# Mutating an antibody Fv against USP19

The target was human ubiquitin carboxyl-terminal hydrolase 19 (USP19).

Target sequence: LAFVKNDSYEKGPDSVVVHVYVKEICRDTSRVLFREQDFTLIFQTRDGNFLRLHPGCGPHTTFRWQVKLRNLIEPEQCTFCFTASRIDICLRKRQSQRWGGLE

Starting antibody Fv, numbered sequentially along each chain: VH: QVQLVQSGAEVKKPGASVKVSCKASGYTFDDYYIHWVRQAPGQGLEWMGRINPSGGSTKYAPRLQDRVTMTRDTSTSTVYMELSSLRSEDTAVYYCARDEIVGATEVYYFDYWGQGTTVTVSS VL: DVVMTQSPLSLPVTLGQPASISCKSSQSLVYSDGNTYLNWFQQRPGQSPRRLIYKVSNRDSGVPDRFSGSGSGTDFTLKISRVEAEDVGVYYCMQGTHWPYTFGQGTRLEIK

In silico complex, binder last:
């Protein structure tokens, strides 16, 4: 079970932005997989604070965080980006409607 | 573990169509694009297009877009490539290959390939 | 379309000697995420292509460490430090950054 600090907000009628607060992501082994109503963040990290929350884990451990979404997205129009301090995920809504929540 | 198993060789006449299958196993079918790449005898590799098995959306190489159709059957984890109006220059080995689906980004490195399907078009 | 140009197209090599294959692209292969999607494939006679190197320099699982990739931007190289008999085949570079995705012409490696 990954303890992943996150928040999210709706950006206009078409998008949801998700911020995941994990540092020092290994870019070569980390990715986000998008489906029509969920996404899975797969990552490795050297973030000491994150790793202390997961006893027995280290920089070689692959973590997974799957979110089942309130509404449908367009997987091929979703994006992600690794920054120095967090992971930014942008979900493209299939229908331009307010979700009122991520899940 | 990961396997892409393709249908057998085909011999066709000009003007006909061919439908080649690629059955995936050993991984989550919906998490990976399936690409098709062909190789004419003695020639290099040509990317034909890809399908997203999750929703069935496709993207085809411009040279082939009028003649190629890709579909999938999620219940059997199988992708199909159909090429119509066959010509002698379509004689080739046809390969399927997979790639992870990573959002809207279309960057590819084809980590596993099928065994190939020989299609011969002769008059 | 991005043109991928390999040299040499034919590469006879003595067993145990090094080999080097050049691949040049007509455009930068650096994607907006900072990665470079330049890949190398080996096709042994009668076989399907096998990925050797992805993202310039990352060796695939099971690929011998005598294979290495390097380069940046538009200029890339595949090196084999000591050619073995099993290395016979055609080597392709491939760019996965720009639609439509394209391959080099191939370099045929043979033992002389």
């Amino acid at each position: 079970l990954a303890f992943v600090k996150n928040d999210s907000y709706e950006k206009g009628p078409d998008s949801v932005v998700v911020h995941v607060y994990v540092k020092e992501i290994c870019r070569d082994t980390s990715r986000v997989l998008f489906r029509e109503q969920d996404f899975t963040l797969i990552f490795q990290t050297r973030d000491g604070n994150f790793l202390r929350l997961h006893p027995g884990c280290g920089p070689h451990t692959t973590f997974r965080w799957q979110v089942k979404l309130r509404n449908l997205i367009e997987p091929e129009q979703c994006t992600f980006c690794f920054t120095a301090s967090r992971i930014d995920i942008c979900l493209r809504k299939r229908q331009s409607q307010r979700w009122g929540g991520l899940e | 573990q990961v396997q892409l198993v393709q249908s057998g060789a085909e011999v066709k006449k000009p003007g006909a169509s061919v439908k080649v299958s690629c059955k995936a196993s050993g991984y989550t079918f919906d998490d990976y694009y399936i690409h098709w790449v062909r190789q004419a005898p003695g020639q290099g590799l040509e990317w034909m297009g890809r399908i997203n098995p999750s929703g069935g959306s496709t993207k085809y190489a411009p040279r082939l877009q009028d003649r190629v159709t890709m579909t999938r059957d999620t219940s059997t984890s199988t992708v199909y490539m159909e090429l119509s109006s066959l010509r002698s220059e379509d004689t080739a080995v046809y390969y399927c290959a997979r790639d992870e689906i990573v959002g809207a980004t279309e960057v590819y490195y084809f980590d596993y390939w099928g065994q190939g399907t020989t299609v011969t078009v002769s008059s | 379309d991005v043109v991928m140009t390999q040299s040499p197209l034919s590469l006879p090599v003595t067993l145990g000697q090094p080999a080097s294959i050049s691949c040049k692209s007509s455009q930068s292969l650096v994607y907006s995420d900072g990665n470079t999607y330049l890949n190398w494939f080996q096709q042994r006679p009668g076989q399907s292509p096998r990925r050797l190197i992805y993202k310039v320099s990352n060796r695939d699982s099971g690929v011998p460490d005598r294979f290495s990739g390097s380069g940046s931007g538009t200029d890339f190289t595949l090196k084999i430090s000591r050619v073995e008999a099993e290395d016979v085949g055609v080597y392709y570079c491939m760019q996965g950054t720009h639609w439509p995705y394209t391959f080099g012409q191939g370099t045929r490696l043979e033992i002389k």

All structures and changes in binding were predicted by computer, not measured in the lab.

Round 1. Our calculations indicated that mutating heavy-chain Asp30 to Thr, light-chain Tyr31 to Phe and light-chain Ser32 to Thr was neutral toward complex formation. Together these removed a negative charge and a ring hydroxyl and added a methyl group. The antibody could not be placed reliably on the target before or after, and the starting design remained the baseline.

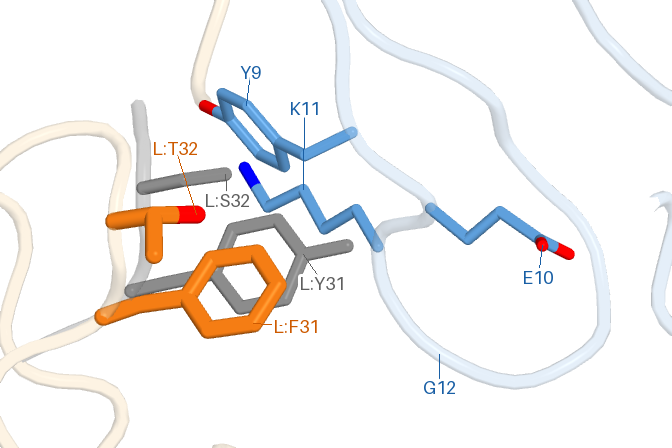
Light-chain Tyr31 to Phe and Ser32 to Thr, with the old binder laid onto the new pose, old side chains in gray, new ones in orange and target Tyr9, Glu10, Lys11 and Gly12 in blue. In every panel, a dashed line is a polar contact in that particular model; the text follows the consensus of the predictions, so the two can differ.

Round 2. For heavy-chain Asp30 to Thr with heavy-chain Tyr33 to Arg, binding was expected to hold at the same poor level. Both mutations made CDR-H1 more positive, but there was still no dependable pose from which to read contacts. Despite the tie, this design became the baseline.

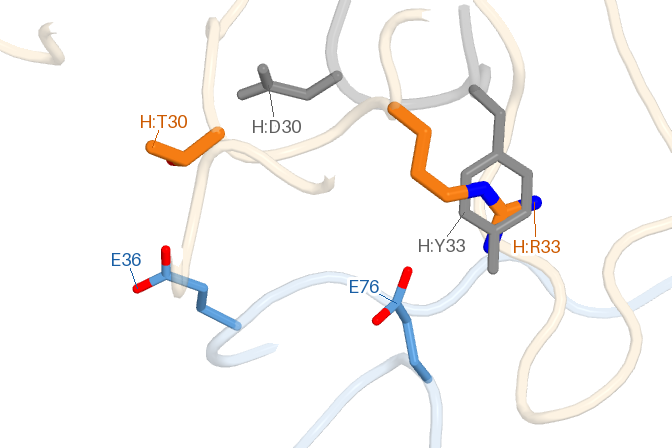
Heavy-chain Tyr33 to Arg and Asp30 to Thr, with target Glu36 and Glu76.

Round 3. Following heavy-chain Arg33 to Tyr and Ala104 to Pro, predicted affinity stayed as poor as the baseline's. The first mutation restored an aromatic ring to CDR-H1, while the second restricted the CDR-H3 backbone and removed an amide hydrogen. The binding mode remained uncertain, and neither was kept.

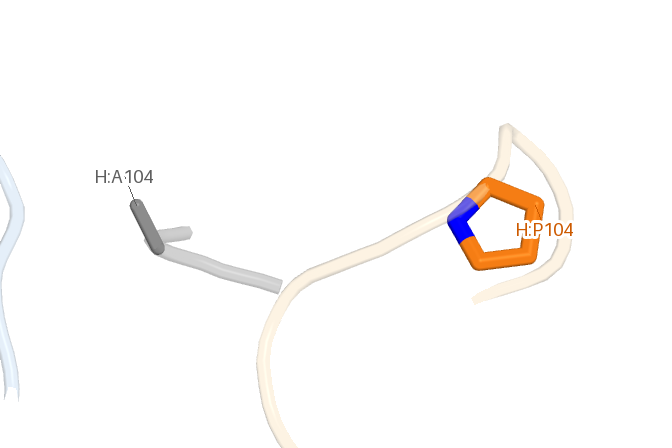
Heavy-chain Ala104 to Pro, with the old binder laid onto the new pose and no target residue near enough to draw.

Round 4. The pairing of heavy-chain Asp31 to Met with heavy-chain Asn52 to Tyr was worth a look, because it left predicted binding unmoved. Replacing small polar side chains in CDR-H1 and CDR-H2 with larger, more hydrophobic ones produced no convincing complex. The baseline stood.

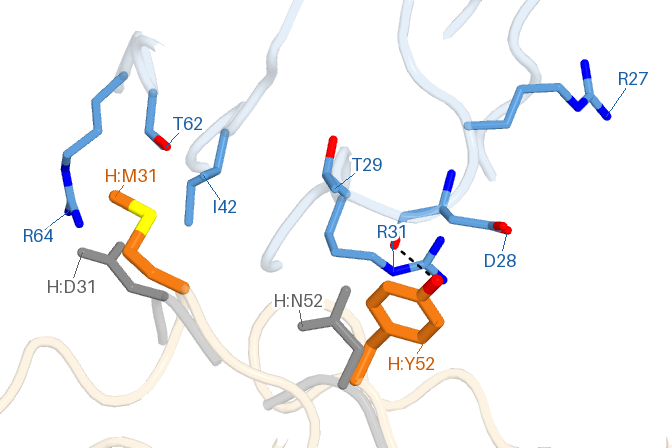
Heavy-chain Asn52 to Tyr and Asp31 to Met, with the old binder laid onto the new pose and target residues including Arg27, Asp28, Thr29 and Arg31.

Round 5. Calculations indicated that heavy-chain Arg33 to Tyr, together with light-chain Tyr31 to His and Ser32 to Tyr, neither favored nor disfavored complex formation. Rearranging the aromatic groups of CDR-H1 and CDR-L1 still gave no trustworthy contacts, and the mutations were dropped.

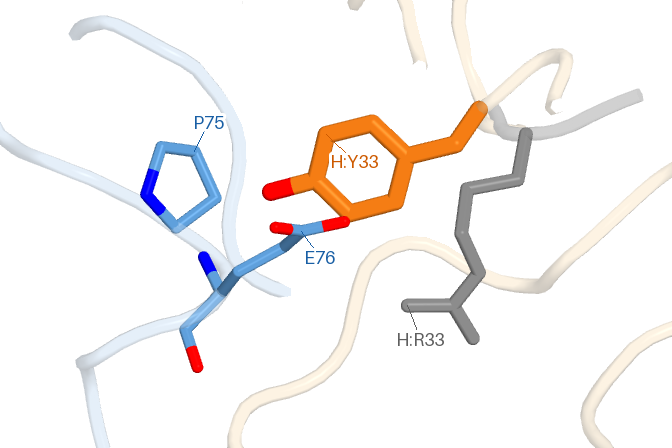
Heavy-chain Arg33 to Tyr, with target Pro75 and Glu76.

Round 6. For heavy-chain Arg33 to Tyr with light-chain Asn58 to Arg, binding was expected to rise sharply. A credible pose emerged, in which heavy-chain Tyr33 lay against target Glu76 and light-chain Arg58, in CDR-L2, rested on target Thr29. Arginine's length may have let it reach that target loop better than asparagine could. Tyr33 had been present in several poor designs, which pointed toward Arg58, although this round did not separate the two. Both mutations entered the baseline.

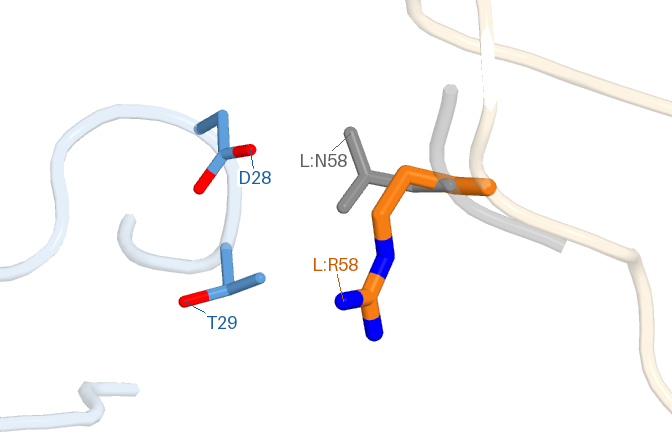
Light-chain Asn58 to Arg, with target Asp28 and Thr29.

Round 7. After heavy-chain Ile101 to Phe and light-chain Arg58 to Asn, predicted affinity decreased greatly from the baseline. Heavy-chain Ile101 had formed a backbone-to-backbone hydrogen bond with target Phe34, and light-chain Arg58 had contacted target Thr29, but the mutant had no reliable pose. Phenylalanine can make the same backbone bond, so its bulk, the missing arginine or both may have been responsible. The baseline was retained.

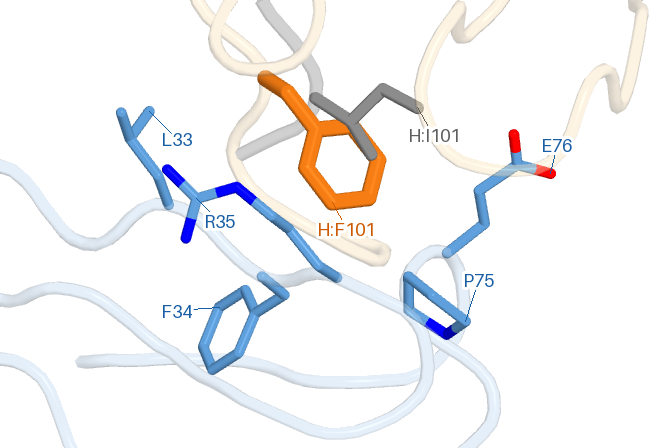
Heavy-chain Ile101 to Phe, with target Leu33, Phe34, Arg35, Pro75 and Glu76.

Round 8. Combining heavy-chain Ala104 to Thr and Thr105 to Tyr with light-chain Arg58 to Asn deserved attention, because it severely impaired modelled binding. The backbone of heavy-chain Ala104 had hydrogen-bonded to that of target Cys78, whereas heavy-chain Thr105 had made no consistent contact. The mutant's placement was uncertain. Larger side chains might have crowded this close backbone approach, but the loss of Arg58 could also explain the result. Nothing was carried forward.

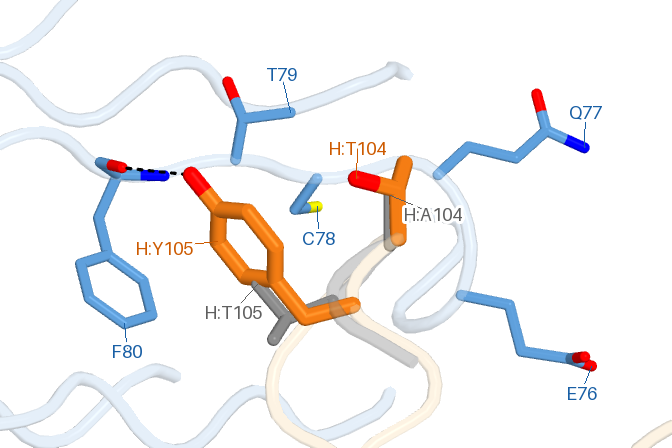
Heavy-chain Ala104 to Thr and Thr105 to Tyr, with target Glu76 through Phe80.

Round 9. Our calculations indicated that heavy-chain Asn52 to His with light-chain Arg58 to Asn strongly disfavored complex formation. Heavy-chain Asn52 had sat against target Glu76 and hydrogen-bonded to it, a natural role for an amide facing a carboxylate. A histidine ring might not reproduce that geometry, but with Arg58 also gone and no clear pose left, its effect could not be isolated. The baseline did not change.

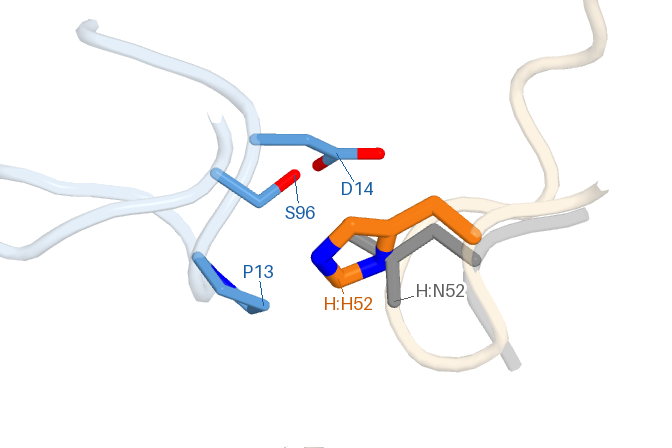
Heavy-chain Asn52 to His, with the old binder laid onto the new pose and target Pro13, Asp14 and Ser96.

Round 10. For heavy-chain Lys59 to Tyr with light-chain Arg58 to Asn, binding was expected to fall steeply. Heavy-chain Lys59 had no persistent contact to lose, yet the pose again became unreliable. The simplest inference was that removing Arg58, the mutation shared by rounds 7 to 10, drove these losses, leaving the accompanying heavy-chain mutations unjudged. The baseline stayed in place.

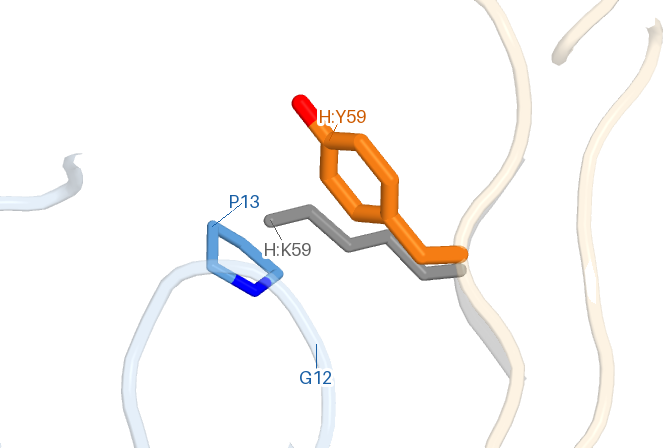
Heavy-chain Lys59 to Tyr, with the old binder laid onto the new pose and target Gly12 and Pro13.

Round 11. Following light-chain Asn35 to Tyr and Arg58 to Asn, predicted affinity increased over the baseline. In CDR-L1, Asn35 had hydrogen-bonded to the backbone of target Arg27 and Asp28 and leaned on Asp28. Tyr35 gave up the Asp28 contacts but kept the Arg27 backbone bond, and it also packed against Arg27 and hydrogen-bonded to its side chain. Light-chain Asn58 only grazed target Asp28 and Thr29, while heavy-chain Val102 gained contact with target Arg31. Tyrosine's broad ring and hydroxyl suit an arginine neighbor, and probably supplied an alternative grip on the loop that Arg58 had held. This design became the baseline.

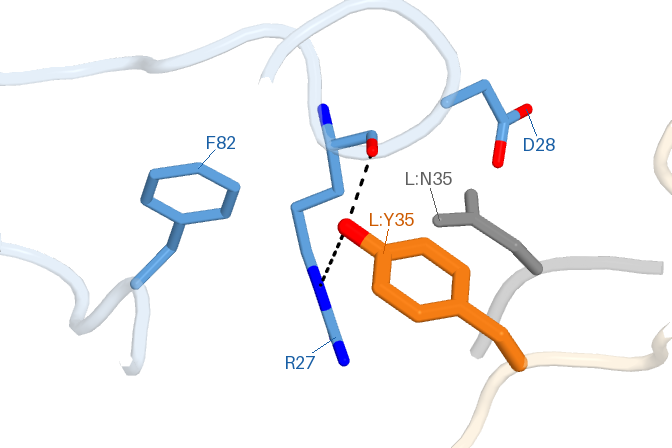
Light-chain Asn35 to Tyr, with target Arg27, Asp28 and Phe82.

Round 12. Heavy-chain Thr105 to Trp with light-chain Tyr35 to Asn was worth examining, because it greatly weakened predicted binding. Heavy-chain Thr105 had not engaged the target consistently, whereas light-chain Tyr35 had held target Arg27. No dependable pose survived. Losing the tyrosine was the likelier cause, though the bulky tryptophan could have contributed, and both mutations were discarded.

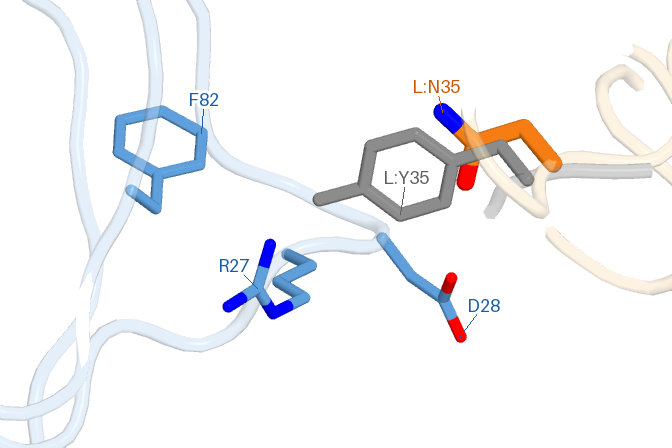
Light-chain Tyr35 to Asn, with target Arg27, Asp28 and Phe82.

Round 13. Calculations indicated that heavy-chain Ser54 to Arg with light-chain Tyr35 to Asn made complex formation far less favorable. Heavy-chain Ser54 had nestled against target Glu36 and hydrogen-bonded to it. Arginine could in principle pair with that glutamate, but the mutant could not be placed well enough to tell. It may have been too long for the site, or losing Tyr35 may have been enough. The baseline was kept.

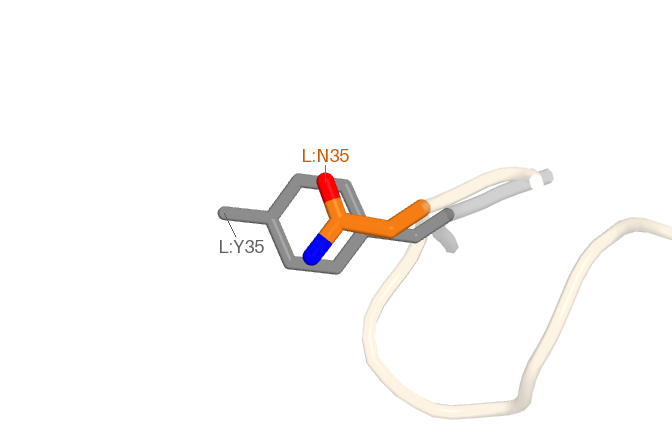
Light-chain Tyr35 to Asn, with the old binder laid onto the new pose and no target residue near enough to draw.

Round 14. For light-chain Tyr35 to Asn, Lys55 to Arg and Asn58 to His, binding was expected to fall, although an interpretable pose remained. Light-chain Asn35 kept only the hydrogen bond to the backbone of target Arg27, and heavy-chain Val102 lost its contact with target Arg31. Light-chain Arg55 preserved lysine's packing against target Asp28 and the bond to its backbone, but brought positive charge close to target Arg31. Light-chain His58 lay against Asp28, which Asn58 had only brushed. That contact may have helped preserve the pose, while the weaker hold on Arg27 and charge repulsion may have caused the decline. The mutations were not adopted.

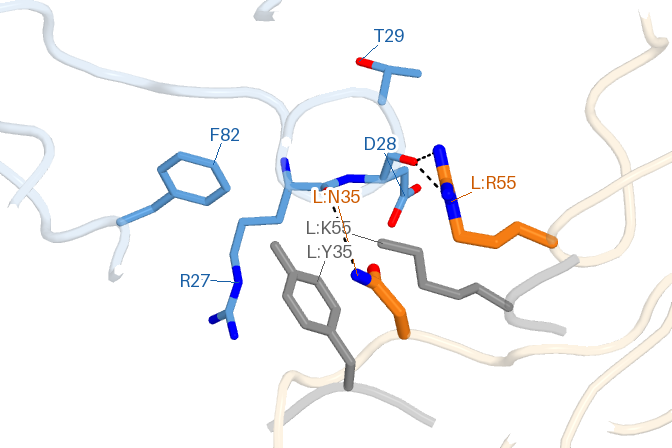
Light-chain Lys55 to Arg and Tyr35 to Asn, with target Arg27, Asp28, Thr29 and Phe82.

The best design overall came from round 11 and differed from the start by heavy-chain Asp30 to Thr and light-chain Asn35 to Tyr. Its predicted binding was far better than the starting design's, with moderate confidence in the interface. Heavy-chain Thr30 was not among the contacting residues, and no round established a benefit from it.

Final sequence: VH: QVQLVQSGAEVKKPGASVKVSCKASGYTFTDYYIHWVRQAPGQGLEWMGRINPSGGSTKYAPRLQDRVTMTRDTSTSTVYMELSSLRSEDTAVYYCARDEIVGATEVYYFDYWGQGTTVTVSS VL: DVVMTQSPLSLPVTLGQPASISCKSSQSLVYSDGYTYLNWFQQRPGQSPRRLIYKVSNRDSGVPDRFSGSGSGTDFTLKISRVEAEDVGVYYCMQGTHWPYTFGQGTRLEIK

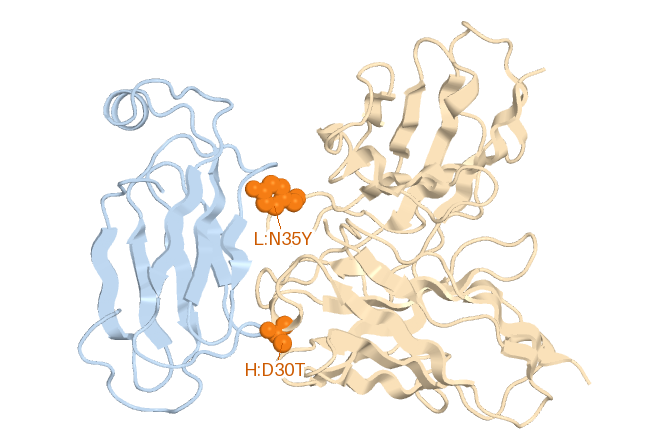
The whole final complex, with the target in pale blue, the binder in pale orange and side chains that differ from the start as orange spheres.

The predictions chiefly favored a light-chain grip on the target loop from Arg27 to Thr29. This worked best with a hydrogen-bonding aromatic, light-chain Tyr35, against target Arg27, alongside light-chain Lys55 on target Asp28 and a backbone hydrogen bond linking light-chain Asp33 with Arg27. A long arginine at light-chain position 58 appeared to be a less effective alternative.

On the heavy chain, the favored pose surrounded target Glu76 with the ring of Tyr33, a salt bridge from Arg50 and hydrogen bonds from the small polar Asn52 and Ser57. Heavy-chain Ser54 bonded to target Glu36, and heavy-chain Asp31 lay against target Arg35. In CDR-H3, acidic Glu100 paired with target Arg31 and touched target Leu33, and Val102 packed against the same arginine. Heavy-chain Ile101 made a backbone bond to target Phe34, as heavy-chain Ala104 did to target Glu76 and Cys78. These preferences rested on the modelled contacts, since none was tested alone.

The clearest thing to avoid was asparagine at both light-chain positions 35 and 58, which never gave a reliable pose. Extra bulk at the close heavy-chain contacts and positive charge near target Arg31 were less certain liabilities, and heavy-chain Glu106 near target Glu76 remained a possible, untested source of repulsion.